Fitting a helical minibinder to a STAS/SEC14 protein

A protein surface that sets greasy side chains beside arginines asks for two kinds of chemistry at once. A binder has to cover the nonpolar groups closely enough to exclude water, while leaving the charges either solvated or paired. That is the problem posed by this site on a STAS/SEC14 domain-containing protein from Microbulbifer. Every structure here is a model, and every gain, loss or tie is a computed estimate rather than a measurement.

The target sequence is: MARNFQIRYLTAGRIVRLHFIGKAGLAERIQAAEQVAAKFGHLRELRLLVDTRFVETSLTPAEQRQFADFVRRHALLRRAKTAVLCNPGITPVALIAQRLAKRGNNTRIFLVESAALQWLRSRRLPAQ

The starting binder, 74 residues in three helices, is: DEELDNFFDSLGKKLDDDDDKKEFEKVRKKMIKLFEKFGKKMASATSKKEYQRYREEFEAEFEIYSEELEKLFQ

Co-folded model of the target and the binder:
């Protein structure tokens, strides 16, 4: 049976890996996020590695807002430390803007898995 | 890249202190050079190992410069 995503727990670093493969639209991304919350909501610090390097589906701007609203309203997911693995198609402005965004301190975009894992293992809550 | 230059111009206007503006311009130049170098390397890459190596080189430098920018606007 084909799946649009896979969820694995990496005991080293206590990281949940969410790997999107193929077509993963808004509904599939919400479903994946809900499964992460259901399976790992007991963790005090939810740390997510979201690998989108093989996903074929882009969300529209409206869908991106809907997903952001979903995450913001979710008691567990809104506090999750999230590293997103992307392909090089992201623009330089988007990379820099994301790093400077105050609301994005819990989420960072990476091109390299090892850097993403290193950042996730850091216990640095934003000092302010 | 005109979009990136416009973005940096907009950021620089938020700084009041001359020393901060000087530091910002240094980081801006490093960032622009980094993206140019990364683009050239990725265009020339012919193997998985080259792709991975160039991504690792980019990420390491990008983290350094990103932290420098964050300090100026925190």
């Amino acid at each position: 049976m084909a799946r649009n995503f896979q969820i694995r727990y990496l005991t080293a670093g206590r990281i949940v890996r969410l790997h999107f493969i193929g077509k993963a639209g808004l509904a599939e991304r919400i479903q994946a996020a809900e499964q992460v919350a259901a399976k790992f909501g007991h963790l005090r610090e939810l740390r997510l590695l979201v690998d989108t390097r093989f996903v074929e589906t882009s969300l529209t701007p409206a869908e991106q807002r809907q997903f952001a609203d979903f995450v913001r309203r979710h008691a567990l997911l809104r506090r999750a430390k999230t590293a997103v693995l992307c392909n090089p198609g992201i623009t330089p402005v988007a990379l820099i803007a994301q790093r400077l965004a105050k609301r994005g301190n819990n989420t960072r975009i990476f091109l390299v898995e090892s850097a993403a894992l290193q950042w996730l293992r850091s216990r640095r809550l934003p000092a302010q | 890249d005109e979009e990136l230059d416009n973005f940096f111009d907009s950021l620089g206007k938020k700084l009041d202190d001359d020393d901060d503006k000087k530091e910002f311009e240094k980081v801006r130049k490093k960032m622009i050079k980094l993206f140019e170098k990364f683009g050239k390397k990725m265009a020339s890459a012919t193997s998985k190992k080259e792709y991975q190596r160039y991504r690792e080189e980019f990420e390491a430098e990008f983290e350094i410069y990103s932290e420098e920018l964050e300090k100026l606007f925190q």

In the starting model, the binder's F7, F8, F35, F58 and F62 gather around a target helix bearing P92, V93, L95 and I96. The binder's third helix also runs past the target's R99, L111 and V112. A script chooses the substitutions, and each candidate is built on the running best and compared with it. From here on, substituted positions belong to the binder, and the residues they touch belong to the target.

The first candidate changes E to P at position 59 and L to M at position 69. E59 forms a salt bridge with R99, hydrogen bonds to the L111 backbone and lies against F110 and A115, while L69 only grazes I96 and L100. The pair ranks worse. The model finds no reliable placement for this binder. Proline removes the charge and tends to break helices, a plausible cause, though the methionine may contribute.

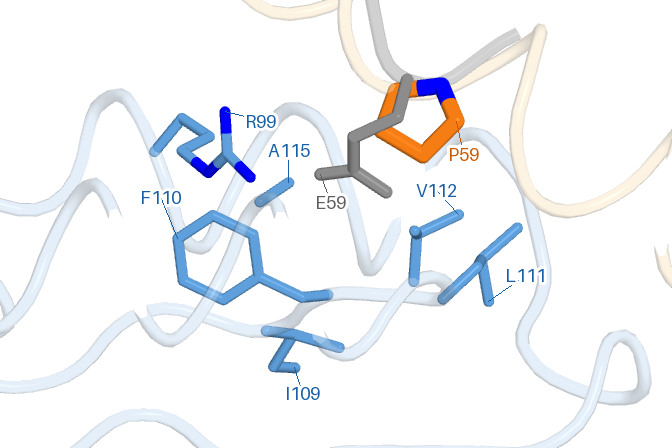
E to P at position 59, overlaid on the earlier pose near R99, F110 and L111, with the old side chain gray, the new one orange and target residues blue. The close-ups each come from a single predicted structure, whose polar contacts are dashed; the text follows the consensus of the predictions, so the two can differ.

Next come F to W at position 7 and F to M at position 35. F7 rests on V93, I96 and A97, and F35 on P92, L95 and I96. Computed binding goes down, and the docking becomes uncertain. Tryptophan may be too bulky, or flexible methionine may cover the helix less well than a flat ring.

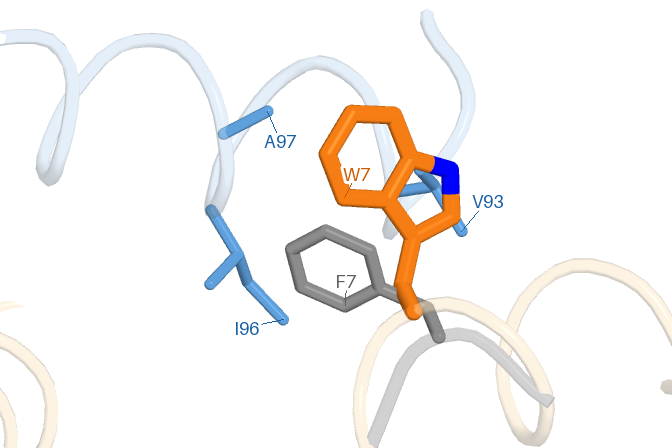
F to W at position 7, overlaid on the earlier pose beside V93, I96 and A97.

Another candidate takes E to I at position 56, which touches V112, and F to R at position 62, which lies across L95, I96 and R99. It is less likely to bind, by the model, and has no dependable pose. Arginine would bring a positive charge onto nonpolar surface and close to R99, making it the likelier culprit.

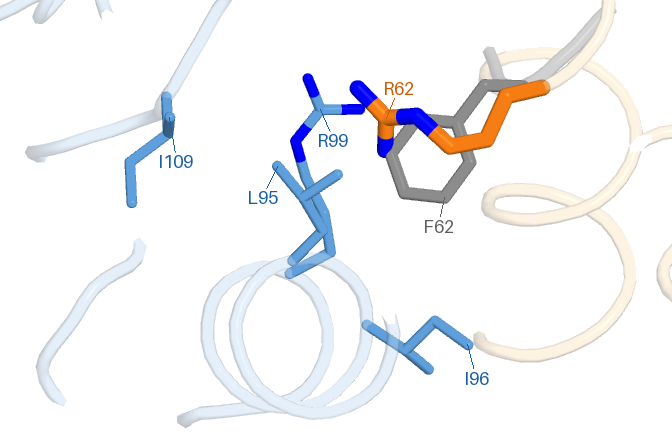
F to R at position 62, overlaid on the earlier pose among L95, I96, R99 and I109.

F to N at position 7 is paired with R to A at position 55. F7 covers the patch around V93, and R55 leans on P88 and hydrogen bonds to the L111 backbone. This candidate is predicted to bind more weakly, again without a settled pose. Both replacements are smaller, so either could leave a gap. The starting design remains the running best.

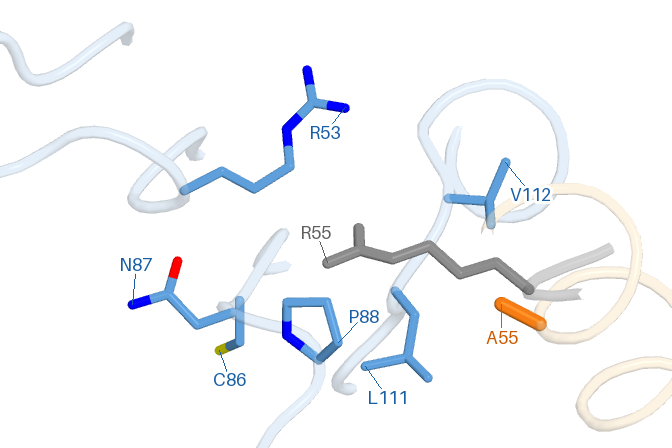
R to A at position 55, with nearby target residues including P88, L111 and V112.

The next substitutions are Y to R at position 51 and E to D at position 67, where neither original residue has a steady target contact. The candidate ranks better and becomes the running best. The new residues make no steady contact either. Elsewhere, the binder's L4 picks up V93 and its R55 loses the hydrogen bond to L111, which does not clearly explain the gain.

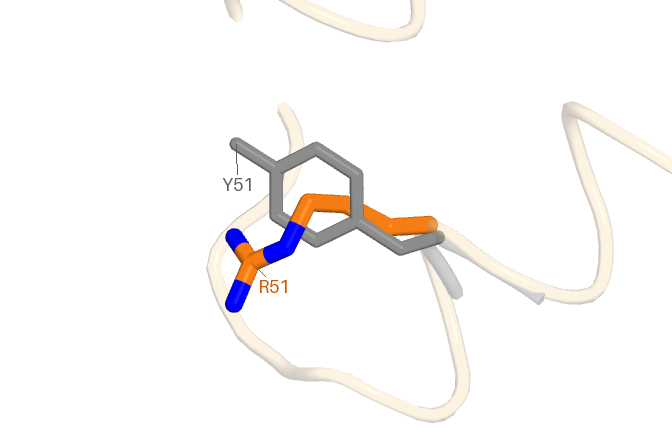
Y to R at position 51, with no target residue close enough to draw.

S to A at position 66 alters a small residue that sits against R99. Computed binding goes up, and the alanine is carried forward. It still touches R99, while the binder's D67 gains a salt bridge to that arginine, its L69 reaches L100 and its E59 adds a hydrogen bond to the V112 backbone. The binder's M31 loses I96. Alanine favors helices more than serine does and has no hydroxyl to bury, so it may help the third helix settle against the target.

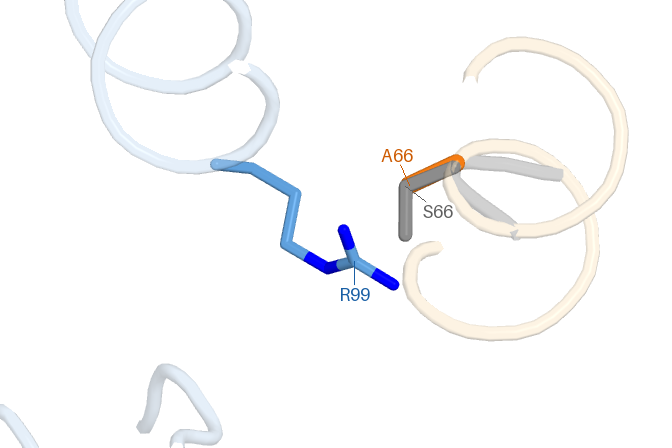
S to A at position 66 beside R99, with the old binder overlaid on the new pose.

E to M at position 59 comes next, on its own. In the running best, this glutamate lies against F110, L111 and V112 and hydrogen bonds to the backbone of the latter two. The candidate ranks worse. Methionine keeps the packing on F110 and L111 but cannot reproduce those hydrogen bonds, which probably costs it in this setting.

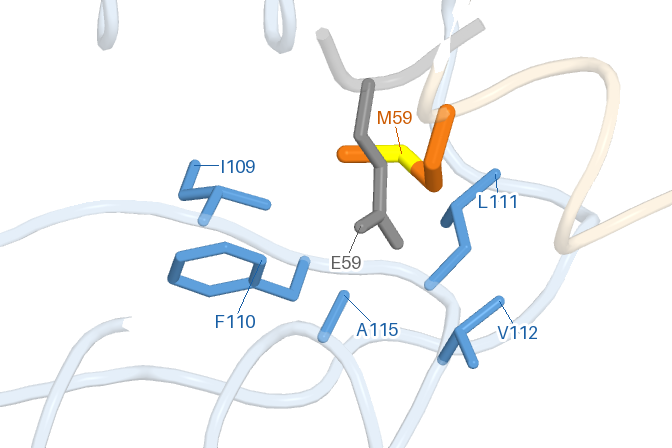
E to M at position 59, alongside I109, F110, L111, V112 and A115.

The following candidate changes Q to D at position 52, which touches V112, and Q to S at position 74, the chain's end, which has no steady partner. It is predicted to bind far more tightly and takes over as the running best. D52 still touches V112, and S74 just brushes R103. The binder's E56 gains A115, while its E63 loses a salt bridge with R108. These modest shifts do not account for so large a gain, and neither substitution can take sole credit.

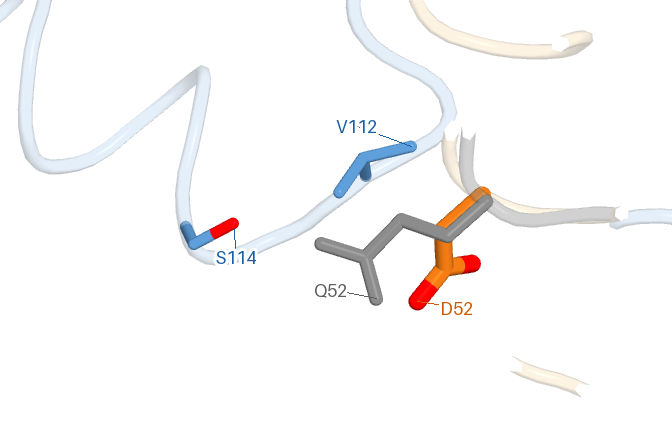
Q to D at position 52, near V112 and S114.

Then come E to Q at position 63 and E to K at position 70. Both glutamates form salt bridges with R99 at this stage, and E70 also lies against R103. Computed binding goes down sharply. Q63 keeps only a hydrogen bond to R99, and K70 hydrogen bonds to N105. The binder's E59 pairs with R99, but several packing contacts around L111, V112 and A115 disappear. Removing negative charge and adding positive charge beside the target's arginines is the likely problem.

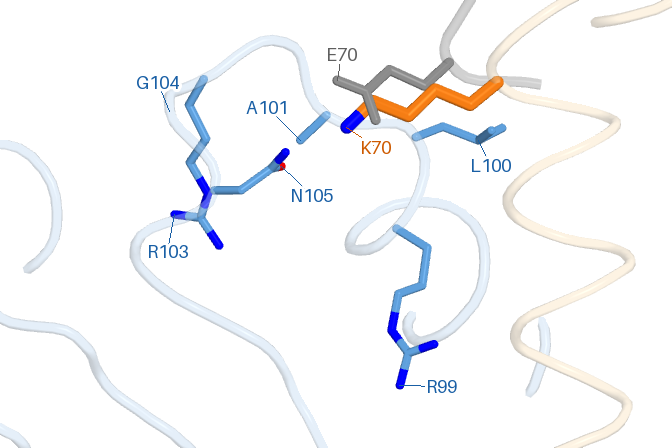
E to K at position 70, with target residues including R99, R103 and N105.

R to L at position 55 arrives with E to D at position 63. R55 rests on L111 and V112, and E63 pairs with R99. The result ranks far worse. L55 keeps both neighbors and adds P88, and the binder's M31 regains I96, but D63 pairs with R108 in place of R99. The shorter acid may reach R99 poorly, though losing the binder's arginine could matter too.

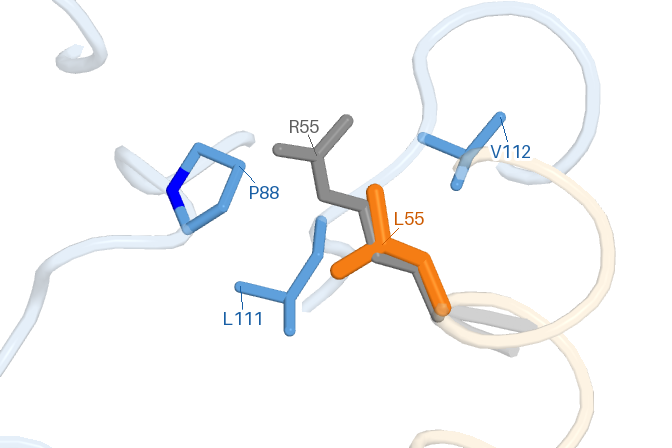
R to L at position 55, facing P88, L111 and V112.

Another candidate combines E to W at position 3, which touches V93, with F to M at position 35, the ring over P92, L95 and I96. By the model it is much less likely to bind, and its position on the target is unresolved. Both candidates containing M35 have lost ground, suggesting that the ring matters, but each also introduces a tryptophan.

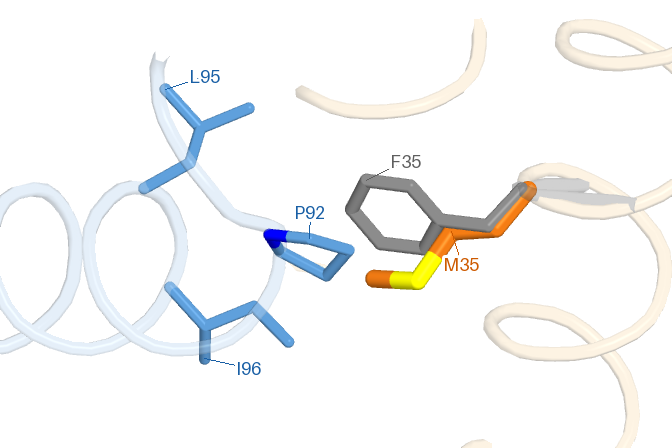
F to M at position 35, overlaid on the earlier pose beside P92, L95 and I96.

F to D at position 7 is tried alone, replacing the ring on V93, I96 and A97. Predicted binding is far weaker, and no trustworthy pose emerges. Aspartate offers little nonpolar surface and is costly to bury. Together with the tryptophan and asparagine candidates, this suggests a site that needs both hydrophobicity and the right size.

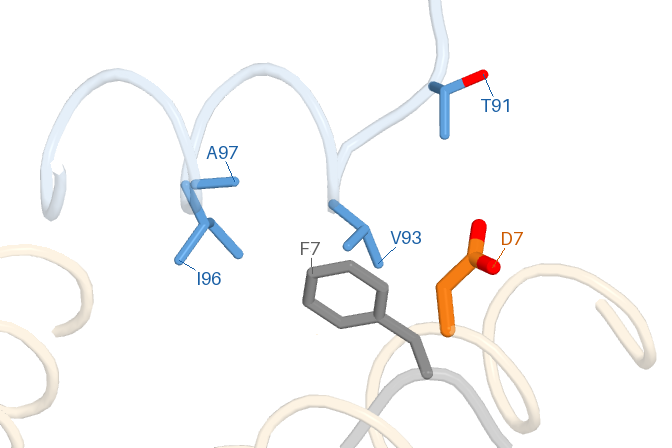
F to D at position 7, near T91, V93, I96 and A97.

F to L at position 62 is also a single substitution, at the residue spanning L95, I96 and R99. It ranks far worse, and the model cannot dock it with confidence. Being greasy is apparently not enough here. Leucine lacks the broad face with which phenylalanine can cover the helix and lie along an arginine.

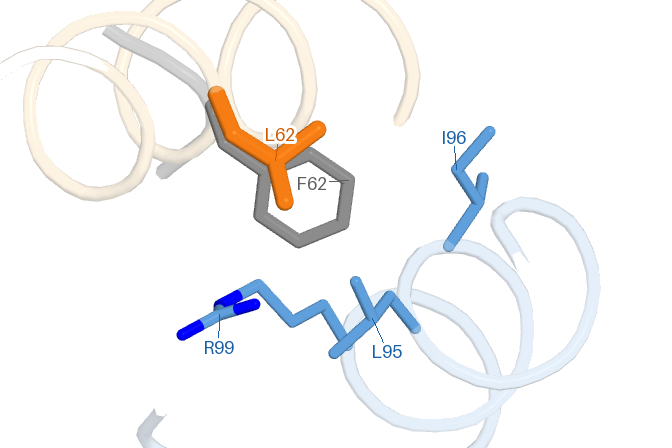
F to L at position 62, beside L95, I96 and R99.

E to R at position 23 is combined with E to M at position 59. E23 has no steady target contact, while E59 packs against F110 and L111 and hydrogen bonds to the L111 and V112 backbone. This candidate is more likely to bind, by the model, and both substitutions enter the running best. R23 has no steady partner, and M59 settles on I109 and L111, a nonpolar surface suited to it. Yet methionine here ranked worse earlier. The difference could come from R23 or from the intervening changes at 52 and 74, so M59 cannot be called a gain on its own.

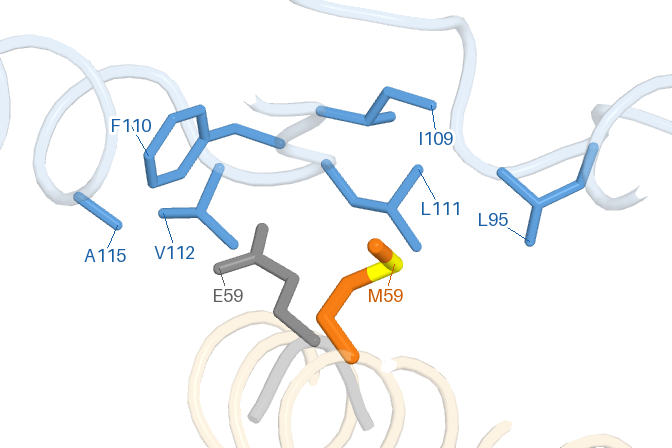
E to M at position 59, with target residues including L95, I109 and L111.

F to Y at position 62 adds a hydroxyl to the ring that covers L95, I96 and R99. Computed binding goes down steeply. Y62 touches L95 and hydrogen bonds to its backbone, but leaves I96 and R99. The binder gains packing on L100 and F110, while its residues 52, 55 and 56 each lose a contact. Accommodating the hydroxyl probably pulls the ring out of place, at a cost the new hydrogen bond does not repay.

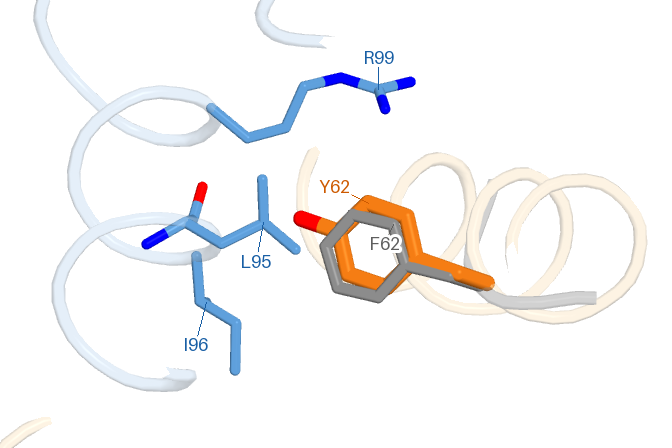
F to Y at position 62 near L95, I96 and R99, with the old binder overlaid on the new pose.

Next are M to Q at position 59, which rests on I109 and L111, and E to P at position 70, which pairs with R99 and touches R103. The candidate is predicted to bind more weakly. Q59 hydrogen bonds to the L111 backbone and touches F110, V112 and A115. P70 meets L100, and the binder's R55 loses L111 and V112. Proline gives up a salt bridge and may distort the helix end, though its effect cannot be separated from the glutamine's.

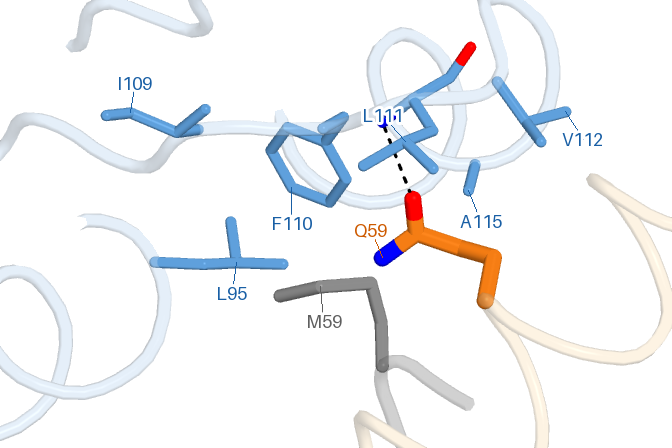
M to Q at position 59, with target residues including I109, F110, L111 and V112.

F to L at position 62 returns with A to L at position 66. F62 spans L95, I96 and R99, and A66 touches R99. The pair ranks far worse. The binder shifts on the target, with L62 moving to L111, L66 contacting I96, R99 and L111, and the binder's F35 leaving L95 and I96. Extra bulk at 66 does not seem to make up for the missing ring.

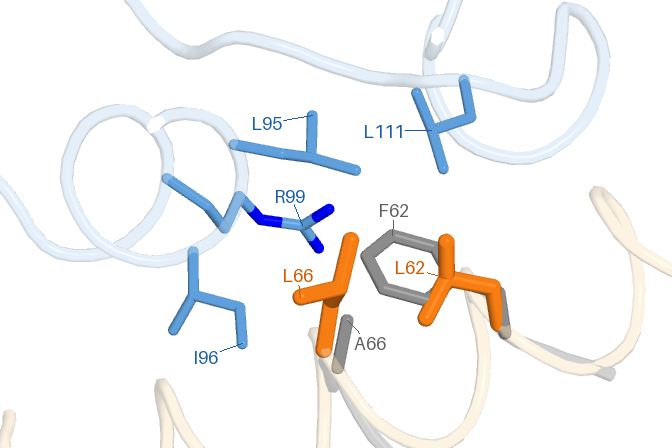
F to L at position 62 and A to L at position 66 near L95, I96, R99 and L111, with the old binder overlaid on the new pose.

The best design overall is the candidate that brought in R23 and M59, and it also carries R51, D52, A66, D67 and S74. It ranks far better than the start, and its interface is modelled with confidence.

Its sequence is: DEELDNFFDSLGKKLDDDDDKKRFEKVRKKMIKLFEKFGKKMASATSKKERDRYREEFMAEFEIYADELEKLFS

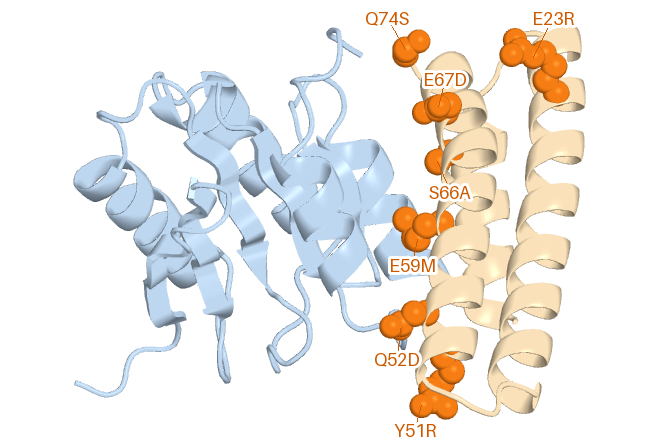
The final complex, with the target pale blue, the binder pale orange and side chains that differ from the start as orange spheres.

For this target, the predictions favor a close-fitting nonpolar cover over P92, V93, L95 and I96. Phenylalanine at binder positions 7 and 62 has the clearest support, and at 35 the evidence comes only from paired substitutions. The binder's L4, F8, M31 and F58 complete that cover but were never varied. Beside the target's R99, the predictions favor a small alanine at 66 and acids at 63, 67 and 70. Along the target's I109, L111 and V112, the best design uses the binder's D52, R55, E56 and M59, with methionine's value depending on the rest of the sequence.

The changes to avoid, by these estimates, are charge or a different shape at 7 and 62, where even leucine or tyrosine at 62 is costly. Proline in the third helix and the loss of acids facing R99 also look unfavorable, although both were seen only in pairs of substitutions.